The target is a transcription regulator from Haloarcula, a genus of salt-loving archaea. Its site is a largely helical surface with adjoining loops, and the binder is an 87-residue minibinder. All structures and binding changes described here are a computer model's predictions, not experimental observations.

Target sequence: MTKESDALCATEKEIMHATHRALVNSGYAALSISRIADELDKAKSTIYHYYDSKDALLLQFLRFTVDRFEATINTSIGDDPKEDLNHIIRTLLPSQLTEEKRQLYCVLVTLSPQALERAIFREQFTEIDTRLATIIEKTVRRGVEADVFRDVDPTHAAEHILATIKGTMYGRLTTNREAATAAAKASLFSYIDSHLVS

Starting binder: SKKERKNKKVKKELEKFIEKKAKALEKKVKYSDASKSELYDALVYLRQQLESGIFMEVGILTEKTAKELNKLAIKHLKKLRKMIRKR

The two are predicted to dock like this:
């Protein structure tokens, strides 16, 4: 079961924060319902009252994380569409990751194969992608409307940018191709400068 | 209360943490030969660090205090972004 963070009761929010602490302290590989319960200082049964499995809990945790990311981006943009777009790209494809952020991406990558077979996971990943694409699309649209960008299709630009970010982050987490992130970022900035900027 | 004392103590520690980290990047912006691109990347990393620091303490912090600390962090991040842009 997944829902927006504003719809979570107090105990559910405590579980989300405990999950975050357990992830940061122990890493994804060691994450368990027991470790989360320890961070919460409550019995496992408290967690199982709300979530049938670790994966169900982590799916809600991803939604909780995306809600916070969206809020972060919205407080950071609004002045200059090009600068805002560059900032969004740098935020989603950072040159350095804190161990916390790396672990959050590991959760996302580890859960994503379940979307191949399970509709509830596919629905959640669809929502995550849609929310990210919308942030980018709105920024491109502002730039088009302000004549900062050429009269391009904002949806096409957003999907191009998001696909590049997702592919690059997946490769960053699953391979030792360390320079590939920098190359992909340079390519996105070049695309913005050569295809978007008026 | 014990909760109020912990909240105040953690708030002060996080304020010092935020100021220290922001000041370190400010010095880099003013006095290093880093490129704008490198400074913008450093700004994004700083934000990750500040958000992580506050978020880890949400169970101790009141919601009001957590919001105040986030506003302080954002204030520093916006100031630093303007400084980088002017380089």

The starting binder lays its second helix across the site, from target R90 and K185 at one end to target H17, H20 and R21 at the other. Its third helix reaches target S76 and E83. Every replacement is in the binder, and each mutant is built from and compared with the current lead.

The first mutant combines R47→E and F55→Y. Binder R47 rests on target T72 and hydrogen-bonds to S76, while binder F55 lies against target H17, H20, F64 and R68. The pair is predicted to boost binding and becomes the current lead. E47 only grazes the target, and Y55 keeps most of the ring's packing. Removing positive charge near a site rich in arginine and lysine may help, but neither replacement is tested alone.

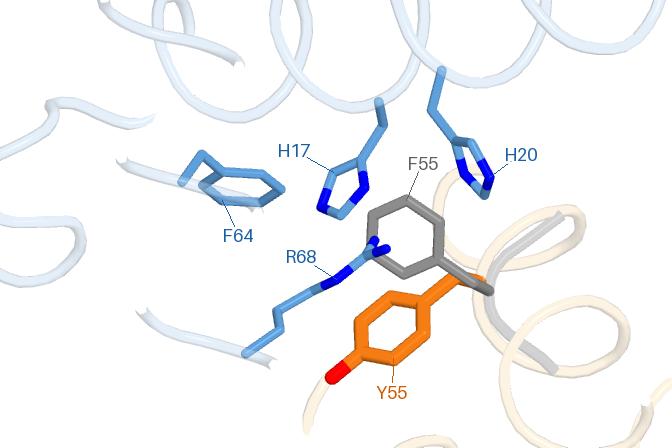
F55→Y beside target H17, H20, F64 and R68, with the old side chain gray, the new one orange and target residues blue. These views use one predicted model apiece and draw its polar contacts as dashes; the text follows the consensus of the predictions, so the two can differ.

Next come E47→P, Y55→N and R85→K, replacing that lightly engaged glutamate, the packed tyrosine and an arginine paired with target D79 and E83. This mutant is predicted to impair binding severely. N55 hydrogen-bonds to target H17, H20 and R68, and K85 retains salt bridges, but binder Q48 loses its hold on the target's Q96–T98 loop. Proline probably strains the helix, and asparagine offers less packing surface than a ring.

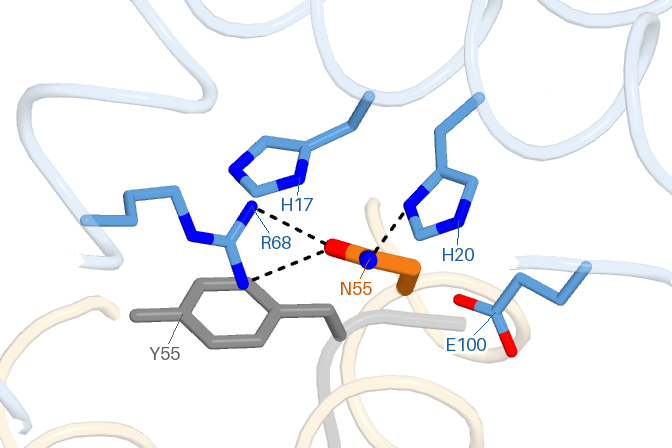
Y55→N with target H17, H20, R68 and E100.

Y31→H changes a residue with no lasting target contact, and R85→A removes the salt bridges to target D79 and E83. Together they are predicted to be beneficial and are carried forward. Neither new residue engages the target, although binder E47 gains a hydrogen bond to target S76 and binder V44 reaches target T91. The contacts give no clear explanation, but those salt bridges appear dispensable.

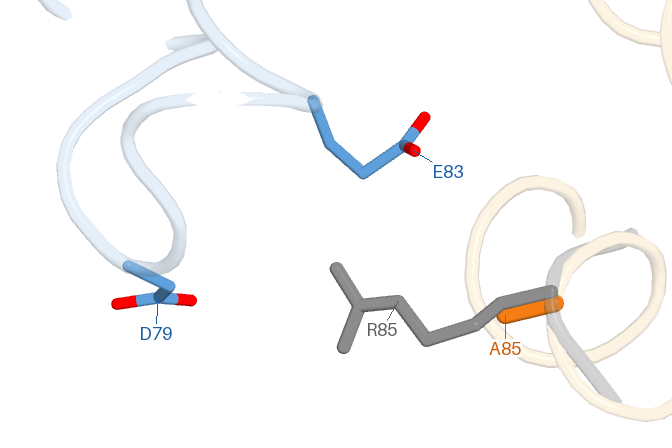
R85→A near target D79 and E83.

Y45→N replaces a ring lying on target Q96 and T98, while E47→L removes hydrogen bonds to target S76 and H87. The combination is predicted to be neutral, so the lead stays. N45 hydrogen-bonds to target S95, and L47 makes only glancing contact. New hydrogen bonds from binder Y40 and E51 may offset the losses.

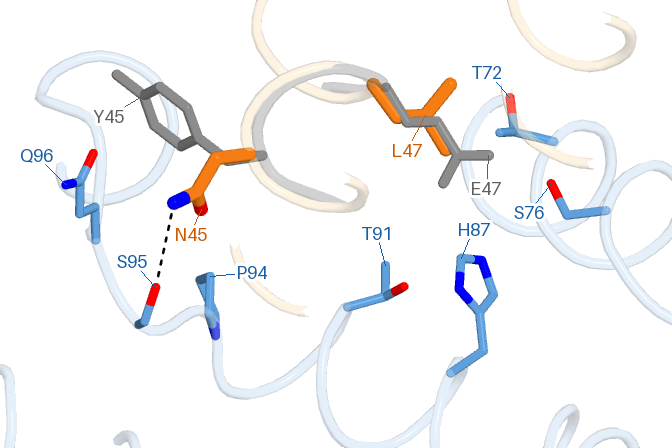
E47→L and Y45→N among target T72, S76, H87, S95 and Q96.

Another mutant carries Q48→D, Q49→R and Y55→T. Binder Q48 bonds to the backbone of target T91 and leans on K101, binder Q49 brushes target T98, and Y55 covers the patch around target H17. The set is expected to reduce affinity sharply and is dropped. No reliable bound arrangement emerges. Shortening Q48 and losing the ring could each contribute.

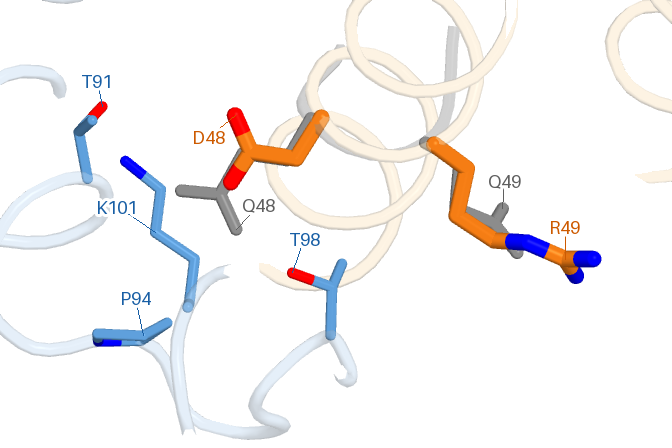
Q48→D and Q49→R laid onto the lead's pose, with target T91, P94, T98 and K101.

S52→T and G53→A each add a methyl group, to a serine bonded to target E100 and a glycine with no steady contact. They are predicted to diminish binding and are not kept. T52 preserves the bond and A53 stays unengaged, but binder V44 and E47 lose packing on target T91 and T72, respectively. The added bulk may nudge the helix.

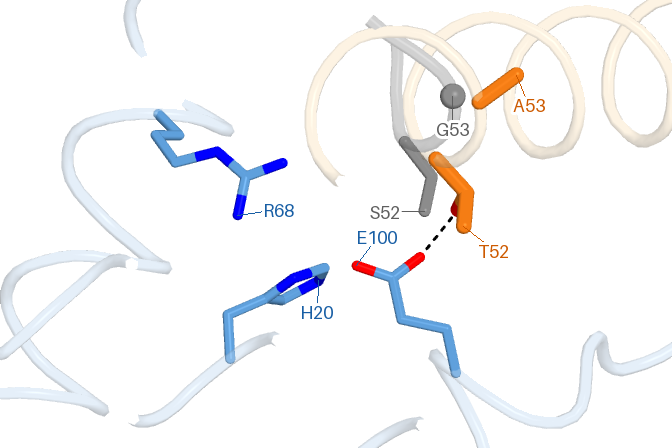
S52→T and G53→A near target H20, R68 and E100.

E47→V, E51→P and M56→A alter three engaged residues. Binder E47 contacts target T72, S76 and H87, binder E51 pairs with target R68, and binder M56 nestles against target H20, R21 and V24. This mutant is predicted to be strongly deleterious, and the model cannot place it with confidence. Proline likely disrupts the helix while alanine gives up methionine's nonpolar reach, though the effects cannot be separated.

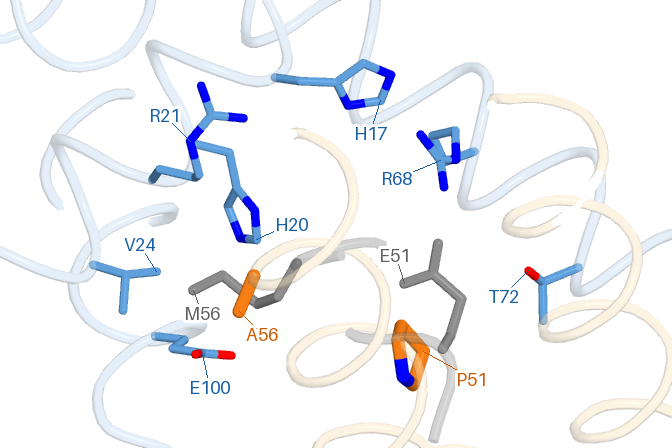
M56→A and E51→P with target H20, R21, V24, R68 and T72.

V44→M lengthens a side chain seated on target R90 and T91, and G59→F adds a ring where the binder's loop skims target H17. The pair is predicted to impair binding, leaving the lead unchanged. M44 additionally reaches target H87, and F59 spreads over target E14, H17, A18 and R21. Yet binder D41 loses its salt bridges to target R90 and K185, suggesting that the new packing displaces something more valuable.

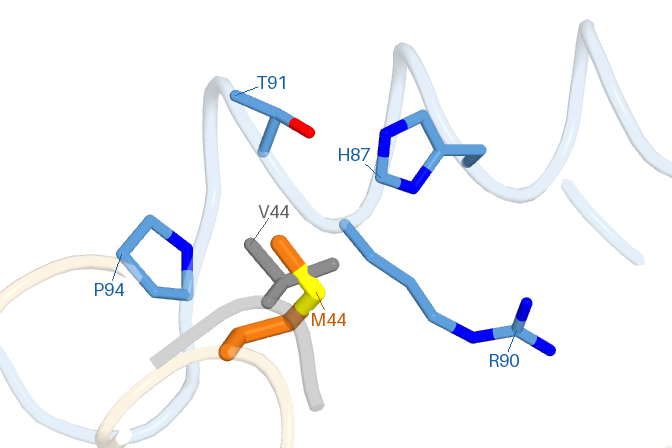
V44→M beside target H87, R90, T91 and P94.

D33→N and A85→R change residues without steady contacts, while S52→E replaces the serine bonded to target E100. This mutant is expected to enhance affinity and becomes the current lead. N33 remains unengaged, and R85 again pairs with target E83. E52 hydrogen-bonds to target T98 and forms a salt bridge with K101, which may outweigh its closeness to the like-charged E100.

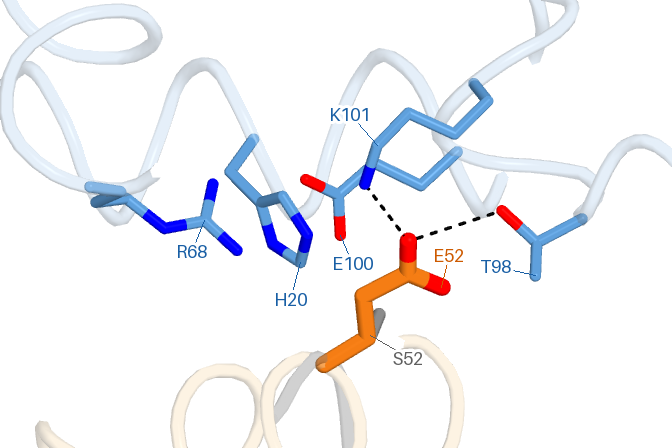
S52→E with target T98, E100 and K101.

D41→F replaces the aspartate bridging target R90 and K185, and G59→L replaces the glycine near target H17. The pair is predicted to diminish binding greatly and is discarded. The binder adopts a different pose, with F41 on target A182 and A183 and L59 making no lasting contact. Losing the charge pairing plausibly unseats it, although bulk at position 59 may also matter.

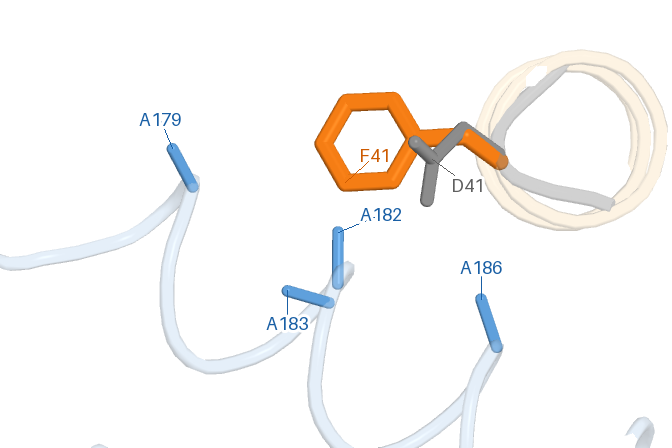
D41→F near target A179, A182, A183 and A186, with the earlier binder laid onto the mutant's pose.

K36→N and A42→E alter residues that do not engage the target, and E57→Q alters one that just brushes target H17. The mutant is predicted to be neutral and is not adopted. None of the new side chains holds a contact, which probably explains the tolerance.

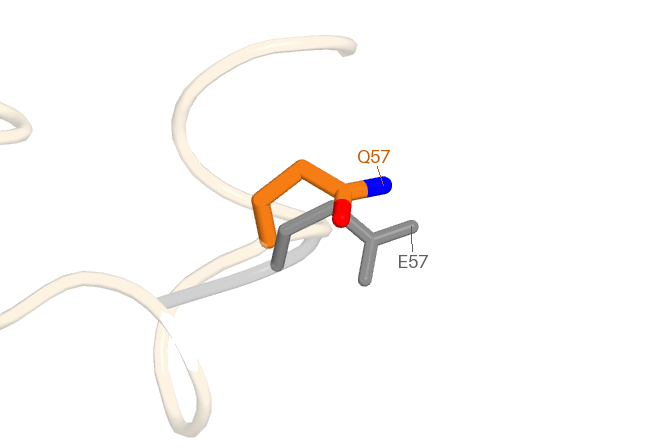
E57→Q, with no target residue close enough to be drawn.

V44→L enlarges the valine now seated on target H87, R90 and T91, while R81→K replaces an arginine grazing target S76. This combination is expected to reduce affinity substantially, so the lead stands. K81 finds a salt bridge to target E83, but L44 no longer reaches H87, and binder E47 and Q48 lose hydrogen bonds to target H87 and T91. As with methionine, a larger residue at 44 may disturb its neighbors, though neither is tested alone.

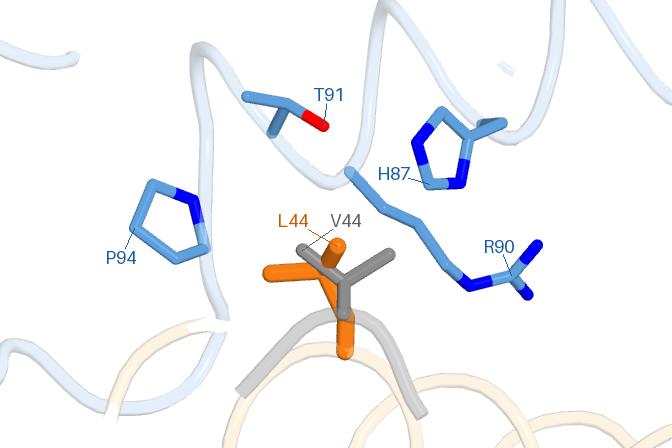
V44→L beside target H87, R90, T91 and P94.

L43→D and K71→E change residues with no steady target contact, and R85→K replaces the partner of target E83. The trio is predicted to improve binding and becomes the current lead. K85 pairs with target D80, E71 brushes target T75, and D43 stays unengaged. Binder E51 and E52 gain hydrogen bonds to target T72 and the E100 backbone. A more negative binder may suit the site's basic residues, though that is only an inference.

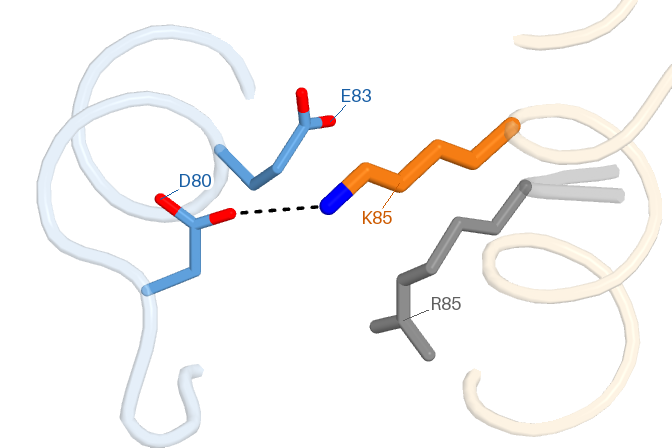
R85→K with target D80 and E83.

D41→L removes the salt bridges to target R90 and K185, and Y45→F takes the hydroxyl from the ring on target Q96 and T98. The mutant is predicted to be highly deleterious and is set aside. It has no dependable bound pose. Since an earlier mutant tolerated asparagine at 45, the lost aspartate is the likelier cause.

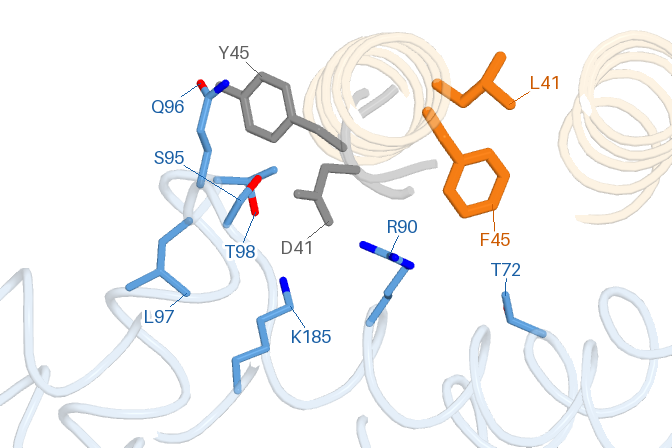
D41→L and Y45→F laid onto the lead's pose, with target R90, S95, Q96, T98 and K185.

S37→E replaces a serine at the edge of target R90, while D41→S replaces that same bridging aspartate. Together they are predicted to impair binding drastically, and the lead is retained. Again the model finds no convincing placement. An acid one helical turn away apparently cannot substitute for D41.

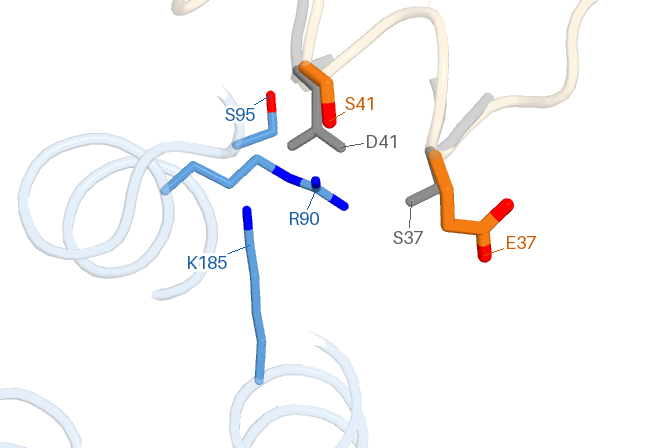
D41→S and S37→E laid onto the lead's pose, with target R90, S95 and K185.

Y40→F, V58→E and E63→D form another mutant. Binder Y40 bonds to target E83 and rests on R90, binder V58 lies on target H17, and binder E63 engages target K13 and H17. The set is predicted to diminish binding markedly and is not kept. F40 keeps its packing but loses the hydrogen bond, and D63 loses its contacts, probably because it is too short. E58's new salt bridge to target R68 seemingly cannot compensate.

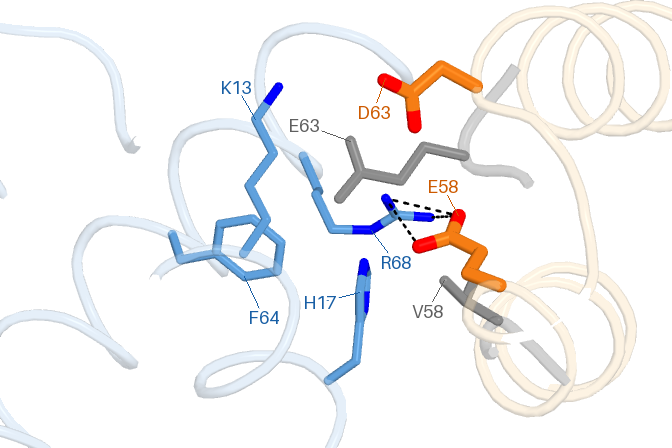
V58→E and E63→D with target K13, H17, F64 and R68.

The best design overall differs from the start by Y31→H, D33→N, L43→D, R47→E, S52→E, F55→Y, K71→E and R85→K. It is expected to enhance affinity greatly over the starting binder, and its modelled interface is confident.

Final binder: SKKERKNKKVKKELEKFIEKKAKALEKKVKHSNASKSELYDADVYLEQQLEEGIYMEVGILTEKTAKELNELAIKHLKKLRKMIKKR

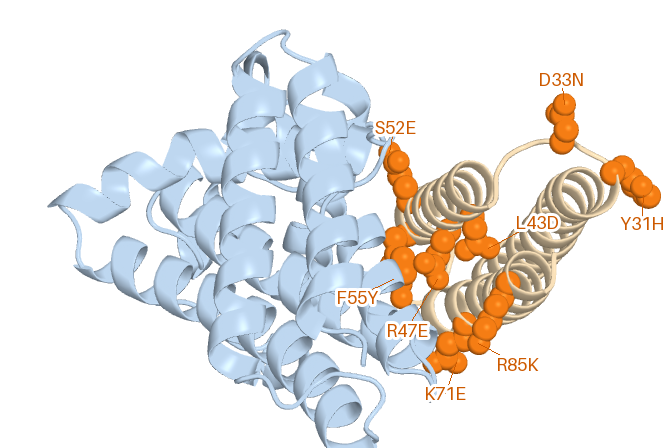
The whole final complex, with the target pale blue, the binder pale orange and side chains that differ from the start as orange spheres.

The predictions favor an intact second helix anchored by binder D41 between target R90 and K185, with Y40 and a compact V44 resting on R90. Mid-helix, they favor polar side chains with reach: binder E47 toward target S76 and H87, Q48 toward T91 and K101, E51 toward T72, and E52 toward T98. Farther along, they favor an aromatic ring at binder 55 against target R68, methionine at 56 on target H20, R21 and V24, and binder V58 and E63 around target H17. Binder positions 45 and 85 appear more forgiving.

Because replacements come in groups, each preference is provisional. The predictions argue against removing the acid at binder 41, putting proline in the second helix, adding bulk at 44 or 59, and shortening 48, 55, 56 or 63.